# Mutating an antibody Fv against a DUF2642 protein

The target is a DUF2642 domain-containing protein from Aneurinibacillus sp. Ricciae_BoGa-3.

Target sequence: MYYPMFFYASPVSNQVGYAREQTPKTPFMDHLTTQIGNVIFVATPIGVIKGTLEAIFSDSILVKSNAAPYHIRLEQIIYFTY

Starting Fv, numbered sequentially along each chain: VH: QVQLQESGPGLVKPSETLSLTCTVSGGVKISSLLGWGWIRQPPGKGLEWIGSIVNQEYTVYNPSLKSRVTISVDTSKNQFSLKMNSMTAADTAVYYCARLLPPEPTDDNPVGTIYFDYWGQGTLVTVSS VL: QSALTQPPSVSGAPGQRVAISCTGSSANIGAGADVHWYQQLPRTAPKLLIYGRTKRPSGVPDRFSGSQSGTSASLVITGLQPEDEADYFCQSVDFSLNAAVFGTGTKVTVL

All structures and binding outcomes here are computer predictions, not measurements.

## VL F95W

VL F95, in CDR-L3, rests against the target's I46 and Y70. Changing it to tryptophan seems not to matter for predicted binding, so the parent sequence stays as it is. The larger ring keeps both contacts and also reaches the target's G47 and I49. The site appears to accept either aromatic residue without rewarding the extra surface.

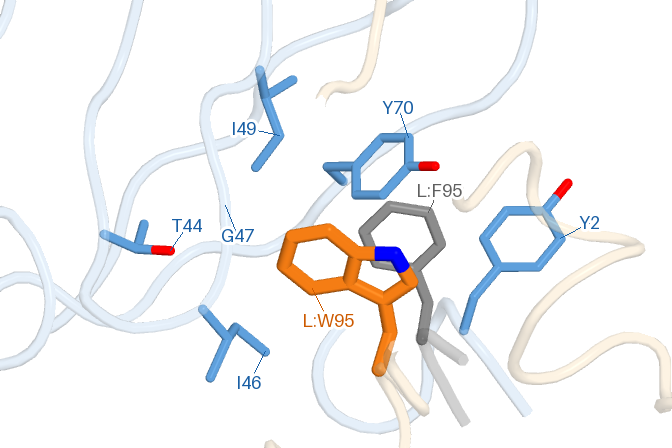
VL F95W near target I46, G47, I49 and Y70, with the old side chain in gray, the new one in orange and target residues in blue. Here and below, any dashes link polar atoms that lie close in one sampled model; some don't hold up in repeat predictions, and the text doesn't count them.

## VH P105S

VH P105, in CDR-H3, lies against the target's F41, V48 and K50. With serine here, the binder's hold is predicted to loosen, and the mutation is dropped. Serine touches only F41, and VH P110 loses contact with target S65. A small polar side chain probably covers this largely nonpolar patch poorly and leaves the loop more flexible.

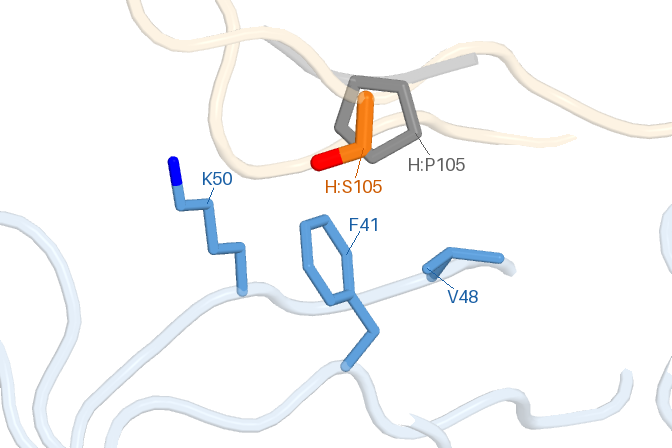
VH P105S beside target F41, V48 and K50, with the old binder overlaid on the new pose.

## VH V60Y, VL N98I and VL A99L

VH V60, in CDR-H2, contacts the target's P45 and I46. In CDR-L3, VL N98 grazes target I46 and Q76, and VL A99 grazes I46. The design with all three mutations is expected to bind less avidly than the parent sequence and is set aside.

The binder shifts position. VH Y60 keeps only P45, VL I98 makes no lasting contact, and VL L99 settles against P45 and I46. Added bulk may crowd this target loop, but no single mutation can be blamed.

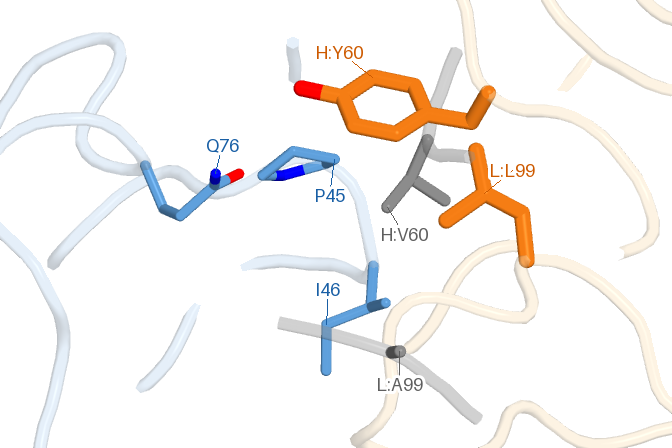
VH V60Y and VL A99L near target P45, I46 and Q76.

## VH P102R

VH P102, in CDR-H3, sits against the target's V48. Arginine here seems to help binding in the model, and it joins the parent sequence. It only brushes the target's A43, T44, V48, I78 and Y79, so the contacts do not readily explain the gain. A long, flexible side chain with a polar tip may suit this spot.

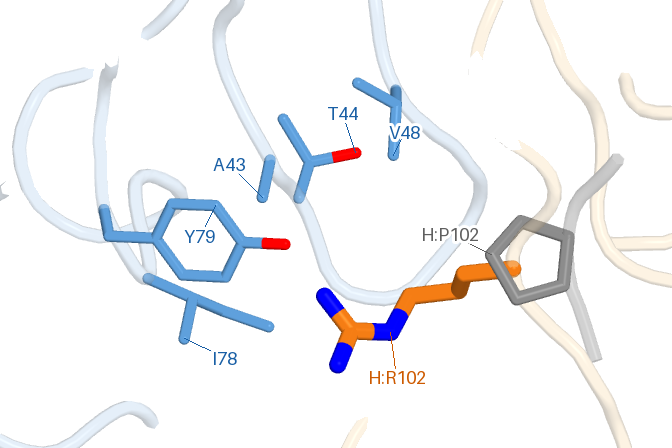
VH P102R near target A43, T44, V48, I78 and Y79, with the old binder overlaid on the new pose.

## VL F95E

In the current parent sequence, VL F95 leans on the target's Y70. With glutamate in its place, the predicted hold weakens sharply, and phenylalanine stays. Glutamate still touches Y70, but the binder moves on the target. Since tryptophan is tolerated, the likely problem is replacing an aromatic ring with a charge in hydrophobic surroundings.

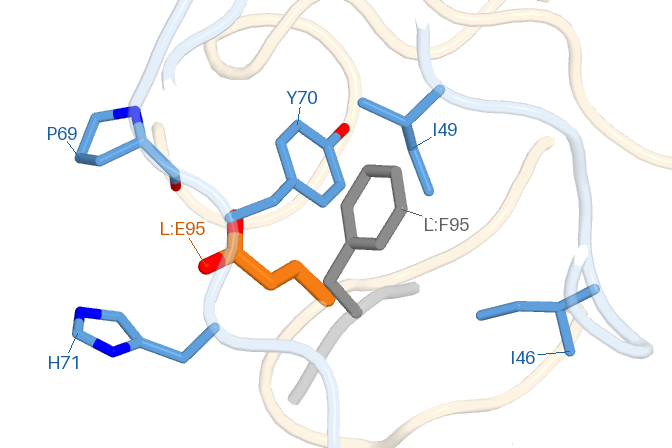
VL F95E near target I46, I49 and Y70.

## VH W36L

VH W36, in CDR-H1, has no consistent contact with the target. The leucine design should, by prediction, bind more avidly than the parent sequence, and it becomes the new parent. Leucine does not engage the target either, but VH R102 now lies against target G47 and V48 and hydrogen-bonds to Y79. The smaller residue may act indirectly, by letting CDR-H3 settle differently.

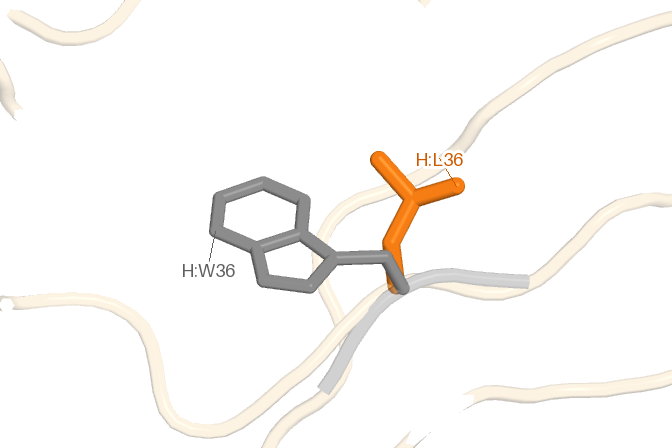
VH W36L, with no target residue close enough to draw.

## VH G112P

VH G112, in CDR-H3, forms a backbone-to-backbone hydrogen bond with V48 on a target strand. Proline here seems to hurt predicted binding badly and is not kept.

The model retains a backbone bond and adds ring contact with V48, but VH V111 loses target I49 and VH P110 trades target S65 for K50. Proline restricts backbone angles and lacks an amide hydrogen, so it probably distorts a stretch suited to glycine.

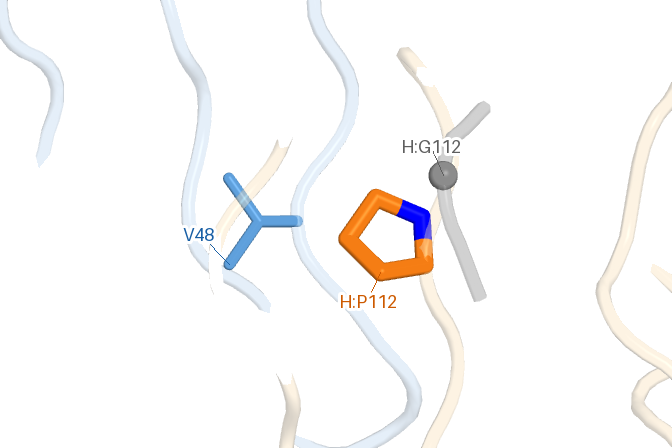
VH G112P beside target V48.

## VH K29S

VH K29, in CDR-H1, makes no regular contact with the target. With serine here, the binder's grip is expected to stay about the same, so the parent sequence is unchanged. Serine also stays clear of the target, which probably explains the indifference. A new hydrogen bond from VH Y58 to the backbone of target A9 brings no evident benefit.

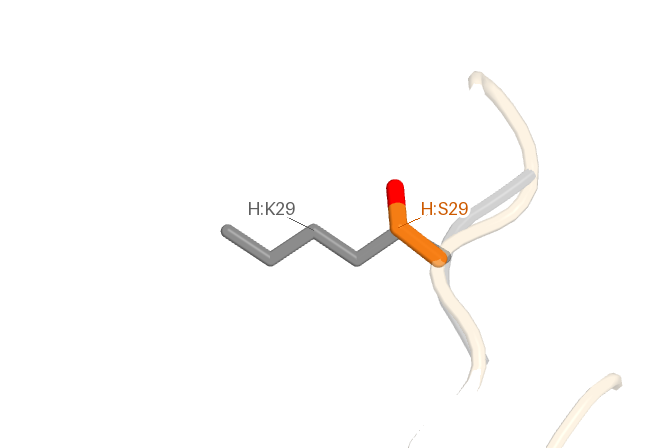
VH K29S, with the old binder overlaid on the new pose and no target residue close enough to draw.

## VH P110E, VH I114F and VL N98W

In CDR-H3, VH P110 shares a backbone hydrogen bond with target K50 and touches S65, while VH I114 both bonds to the backbone of target I46 and rests against it. VL N98 hydrogen-bonds to target Q76. The triple mutant is predicted to bind far less avidly than the parent sequence and is discarded.

The old hydrogen bonds survive, and contacts multiply: VH E110 bonds to target N66, VH F114 spreads over P45 to G47, and VL W98 meets T44, I46 and Q76. Yet the binder shifts, and VH P105 loses target K50. The larger residues may together displace the Fv, though their separate effects are unknown.

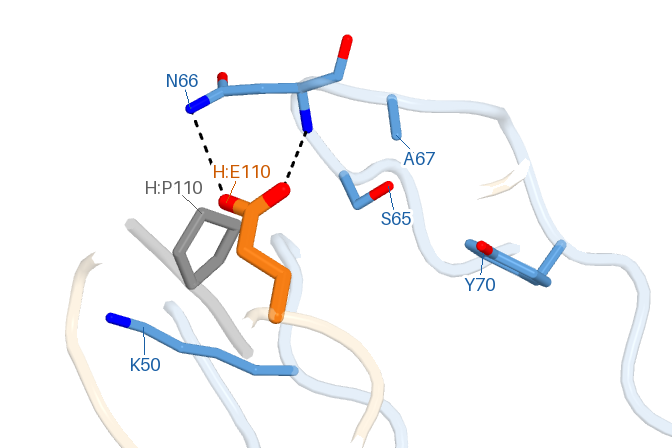
VH P110E near target K50, S65 and N66.

## VH V111F

VH V111, in CDR-H3, nestles against the target's I49 and Y70. Phenylalanine seems to hurt modelled binding, so valine remains. The ring touches the same two residues, leaving the loss unexplained by contacts. Valine's compact, branched shape may simply fit better next to the target strand.

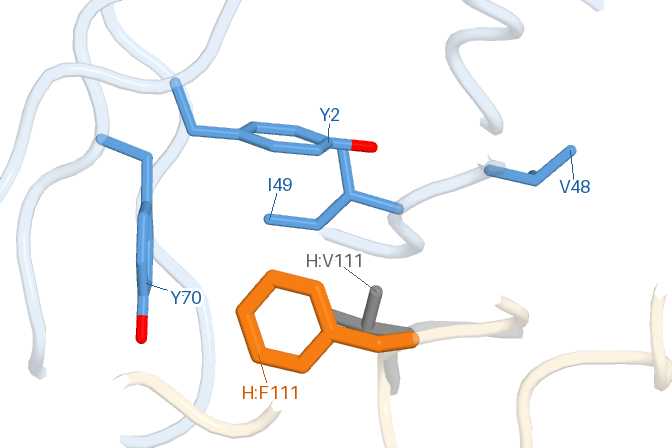
VH V111F near target I49 and Y70.

## VH K29S, VH P103T and VH I114P

Neither VH K29 nor VH P103, in CDR-H3, engages the target steadily, while VH I114 meets target I46 through both contact and a backbone hydrogen bond. With all three mutations, the hold is predicted to tighten, and all enter the parent sequence.

VH S29 and T103 remain off the interface, and P114 keeps the I46 contact without the hydrogen bond. VH P110 gains target A67, while VH R102 loses its bond to Y79 and VH V111 loses I49. A more favorable CDR-H3 shape could explain the gain. K29S alone was neutral in the earlier parent, which points toward the other two mutations without separating them.

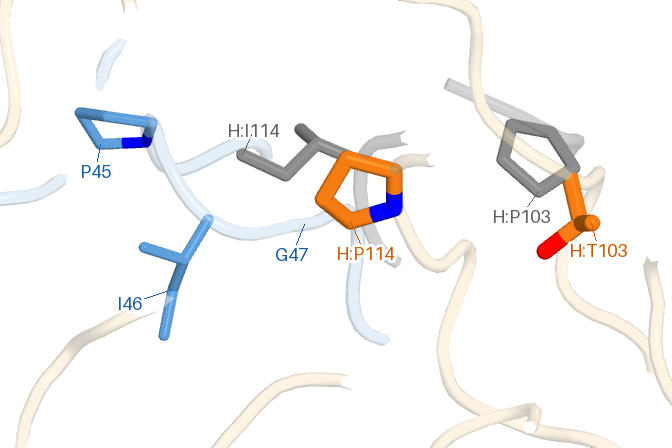
VH I114P and VH P103T, shown with target P45, I46 and G47.

## VL V93K

VL V93, in CDR-L3, touches the target's I46. The lysine design is expected to bind much less avidly than the parent sequence and is rejected. The model cannot place it reliably on the target, so its contacts are unknown. A long, charged side chain is plausibly a poor neighbor for the hydrophobic I46.

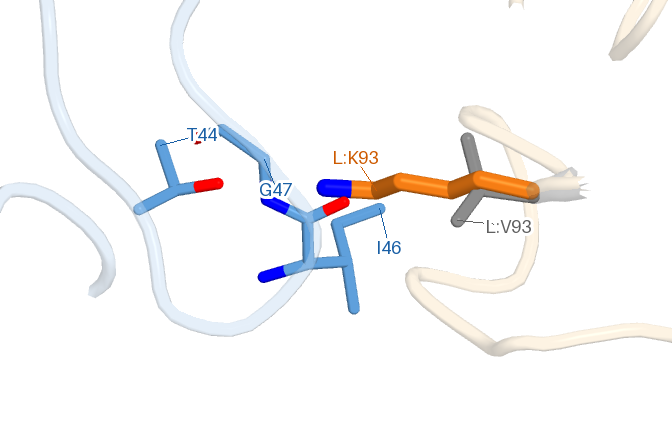
VL V93K near target T44, I46 and G47, with the variant overlaid on the earlier design's pose.

## VH R102F

VH R102 lies along the target's G47 and V48. Phenylalanine seems to damage predicted binding severely, and arginine stays. The ring contacts P45, I46 and G47 instead, giving up V48. With both proline and phenylalanine faring worse than arginine, hydrophobicity alone appears insufficient here, and reach or a polar tip may matter more.

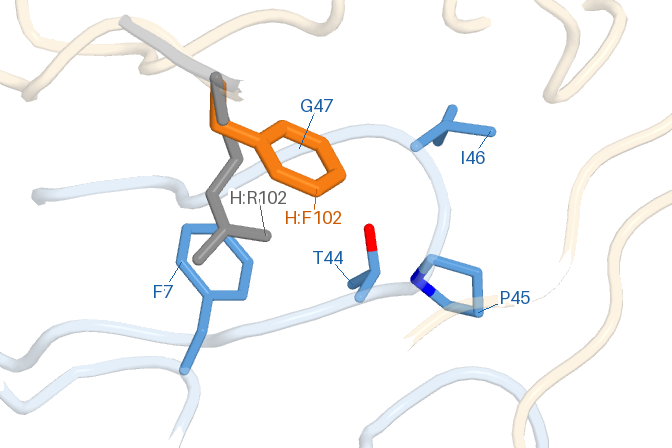
VH R102F near target P45, I46 and G47, with the old binder overlaid on the new pose.

## VH G112K

VH G112 still pairs with the backbone of target V48. With lysine here, the computed hold loosens greatly, so glycine is retained. The backbone bond persists, but VH R102 loses target G47 and VH P110 loses A67, and gains elsewhere do not compensate. As proline also fares badly, this position probably needs glycine's small size or backbone freedom.

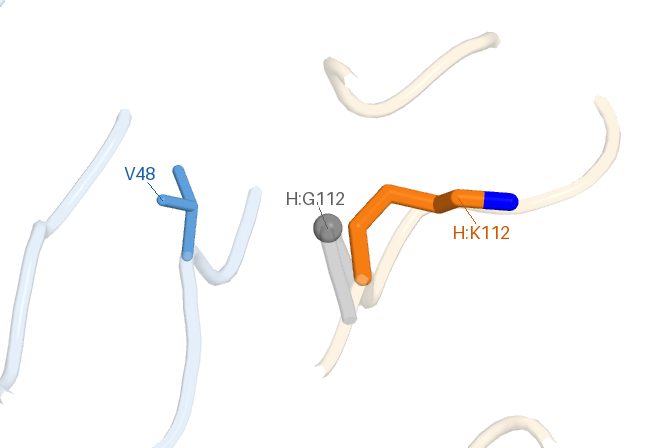
VH G112K beside target V48.

## VH P105M

VH P105 covers the target's F41, V48 and K50. The methionine design should bind less avidly than the parent sequence in the model, and it is not adopted. Methionine keeps all three contacts, although VH P110 loses target A67. Since serine is also unfavorable, proline likely contributes by shaping the loop as well as by covering the patch.

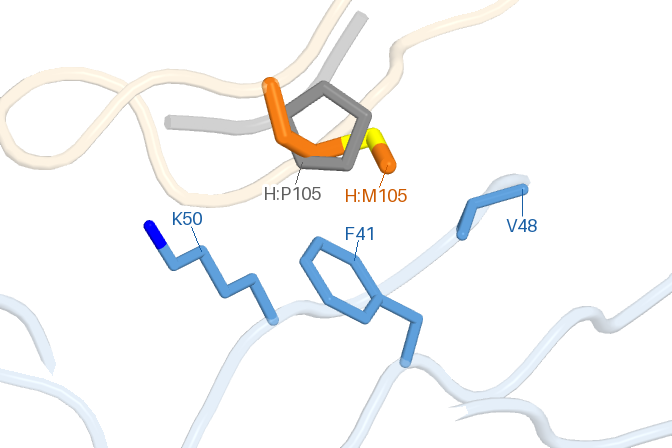
VH P105M beside target F41, V48 and K50.

## VH P110A

VH P110 bonds to the backbone of target K50 and touches S65 and A67. Alanine seems to hurt predicted binding, and the parent sequence stands. The backbone bond remains, but both other contacts disappear. The proline ring probably provides both that contact surface and some stiffness.

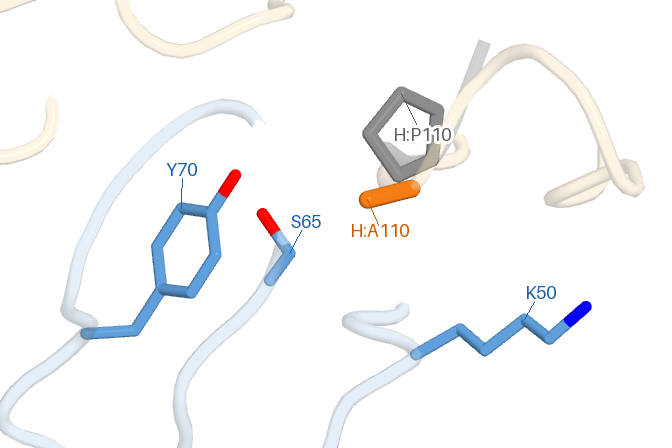
VH P110A near target K50 and S65, with the old binder overlaid on the new pose.

## The resulting design

The best design carries VH K29S, W36L, P102R, P103T and I114P, with VL unchanged. It is predicted to bind far better than the starting Fv, and its interface is modelled with confidence.

Final sequence: VH: QVQLQESGPGLVKPSETLSLTCTVSGGVSISSLLGLGWIRQPPGKGLEWIGSIVNQEYTVYNPSLKSRVTISVDTSKNQFSLKMNSMTAADTAVYYCARLLRTEPTDDNPVGTPYFDYWGQGTLVTVSS VL: QSALTQPPSVSGAPGQRVAISCTGSSANIGAGADVHWYQQLPRTAPKLLIYGRTKRPSGVPDRFSGSQSGTSASLVITGLQPEDEADYFCQSVDFSLNAAVFGTGTKVTVL

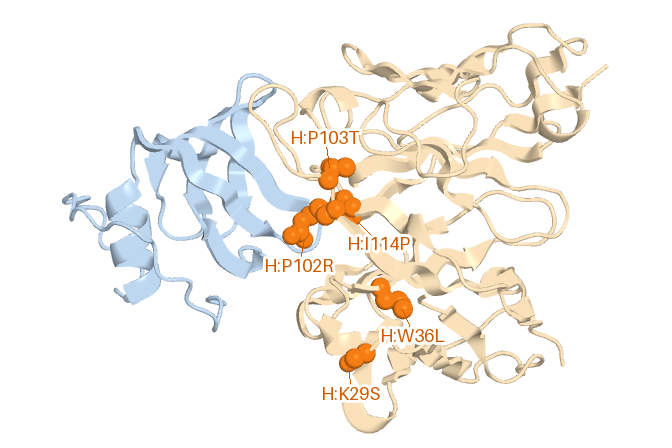
The final complex, with the target in pale blue, the binder in pale orange and side chains that differ from the start as orange spheres.

## What this target wants

The predictions favor a CDR-H3 that follows the target strand from G47 to K50, with backbone hydrogen bonds from VH G112 to V48 and from VH P110 to K50. They prefer glycine at VH 112, proline at VH 105 and 110, compact valine at VH 111 and arginine at VH 102. Leucine at VH 36 helps, apparently indirectly, while VH T103 and P114 are supported only in combination.

Around the target's P45, I46, I49 and Y70, the models favor nonpolar partners, including an aromatic ring at VL 95 and valine at VL 93, with VH V60 and P114 also touching I46. The final model also has a salt bridge from VH D107 to target K50, hydrogen bonds from VL A31 to Y70 and VL N98 to Q76, and contacts from VH V54 to P45 and VH Y58 to I78, none tested in isolation.

The predictions argue against charges at VL 93 or 95, phenylalanine at VH 102 or 111, and replacing VH G112. Adding bulk merely to gain contacts brings no predicted benefit in these designs.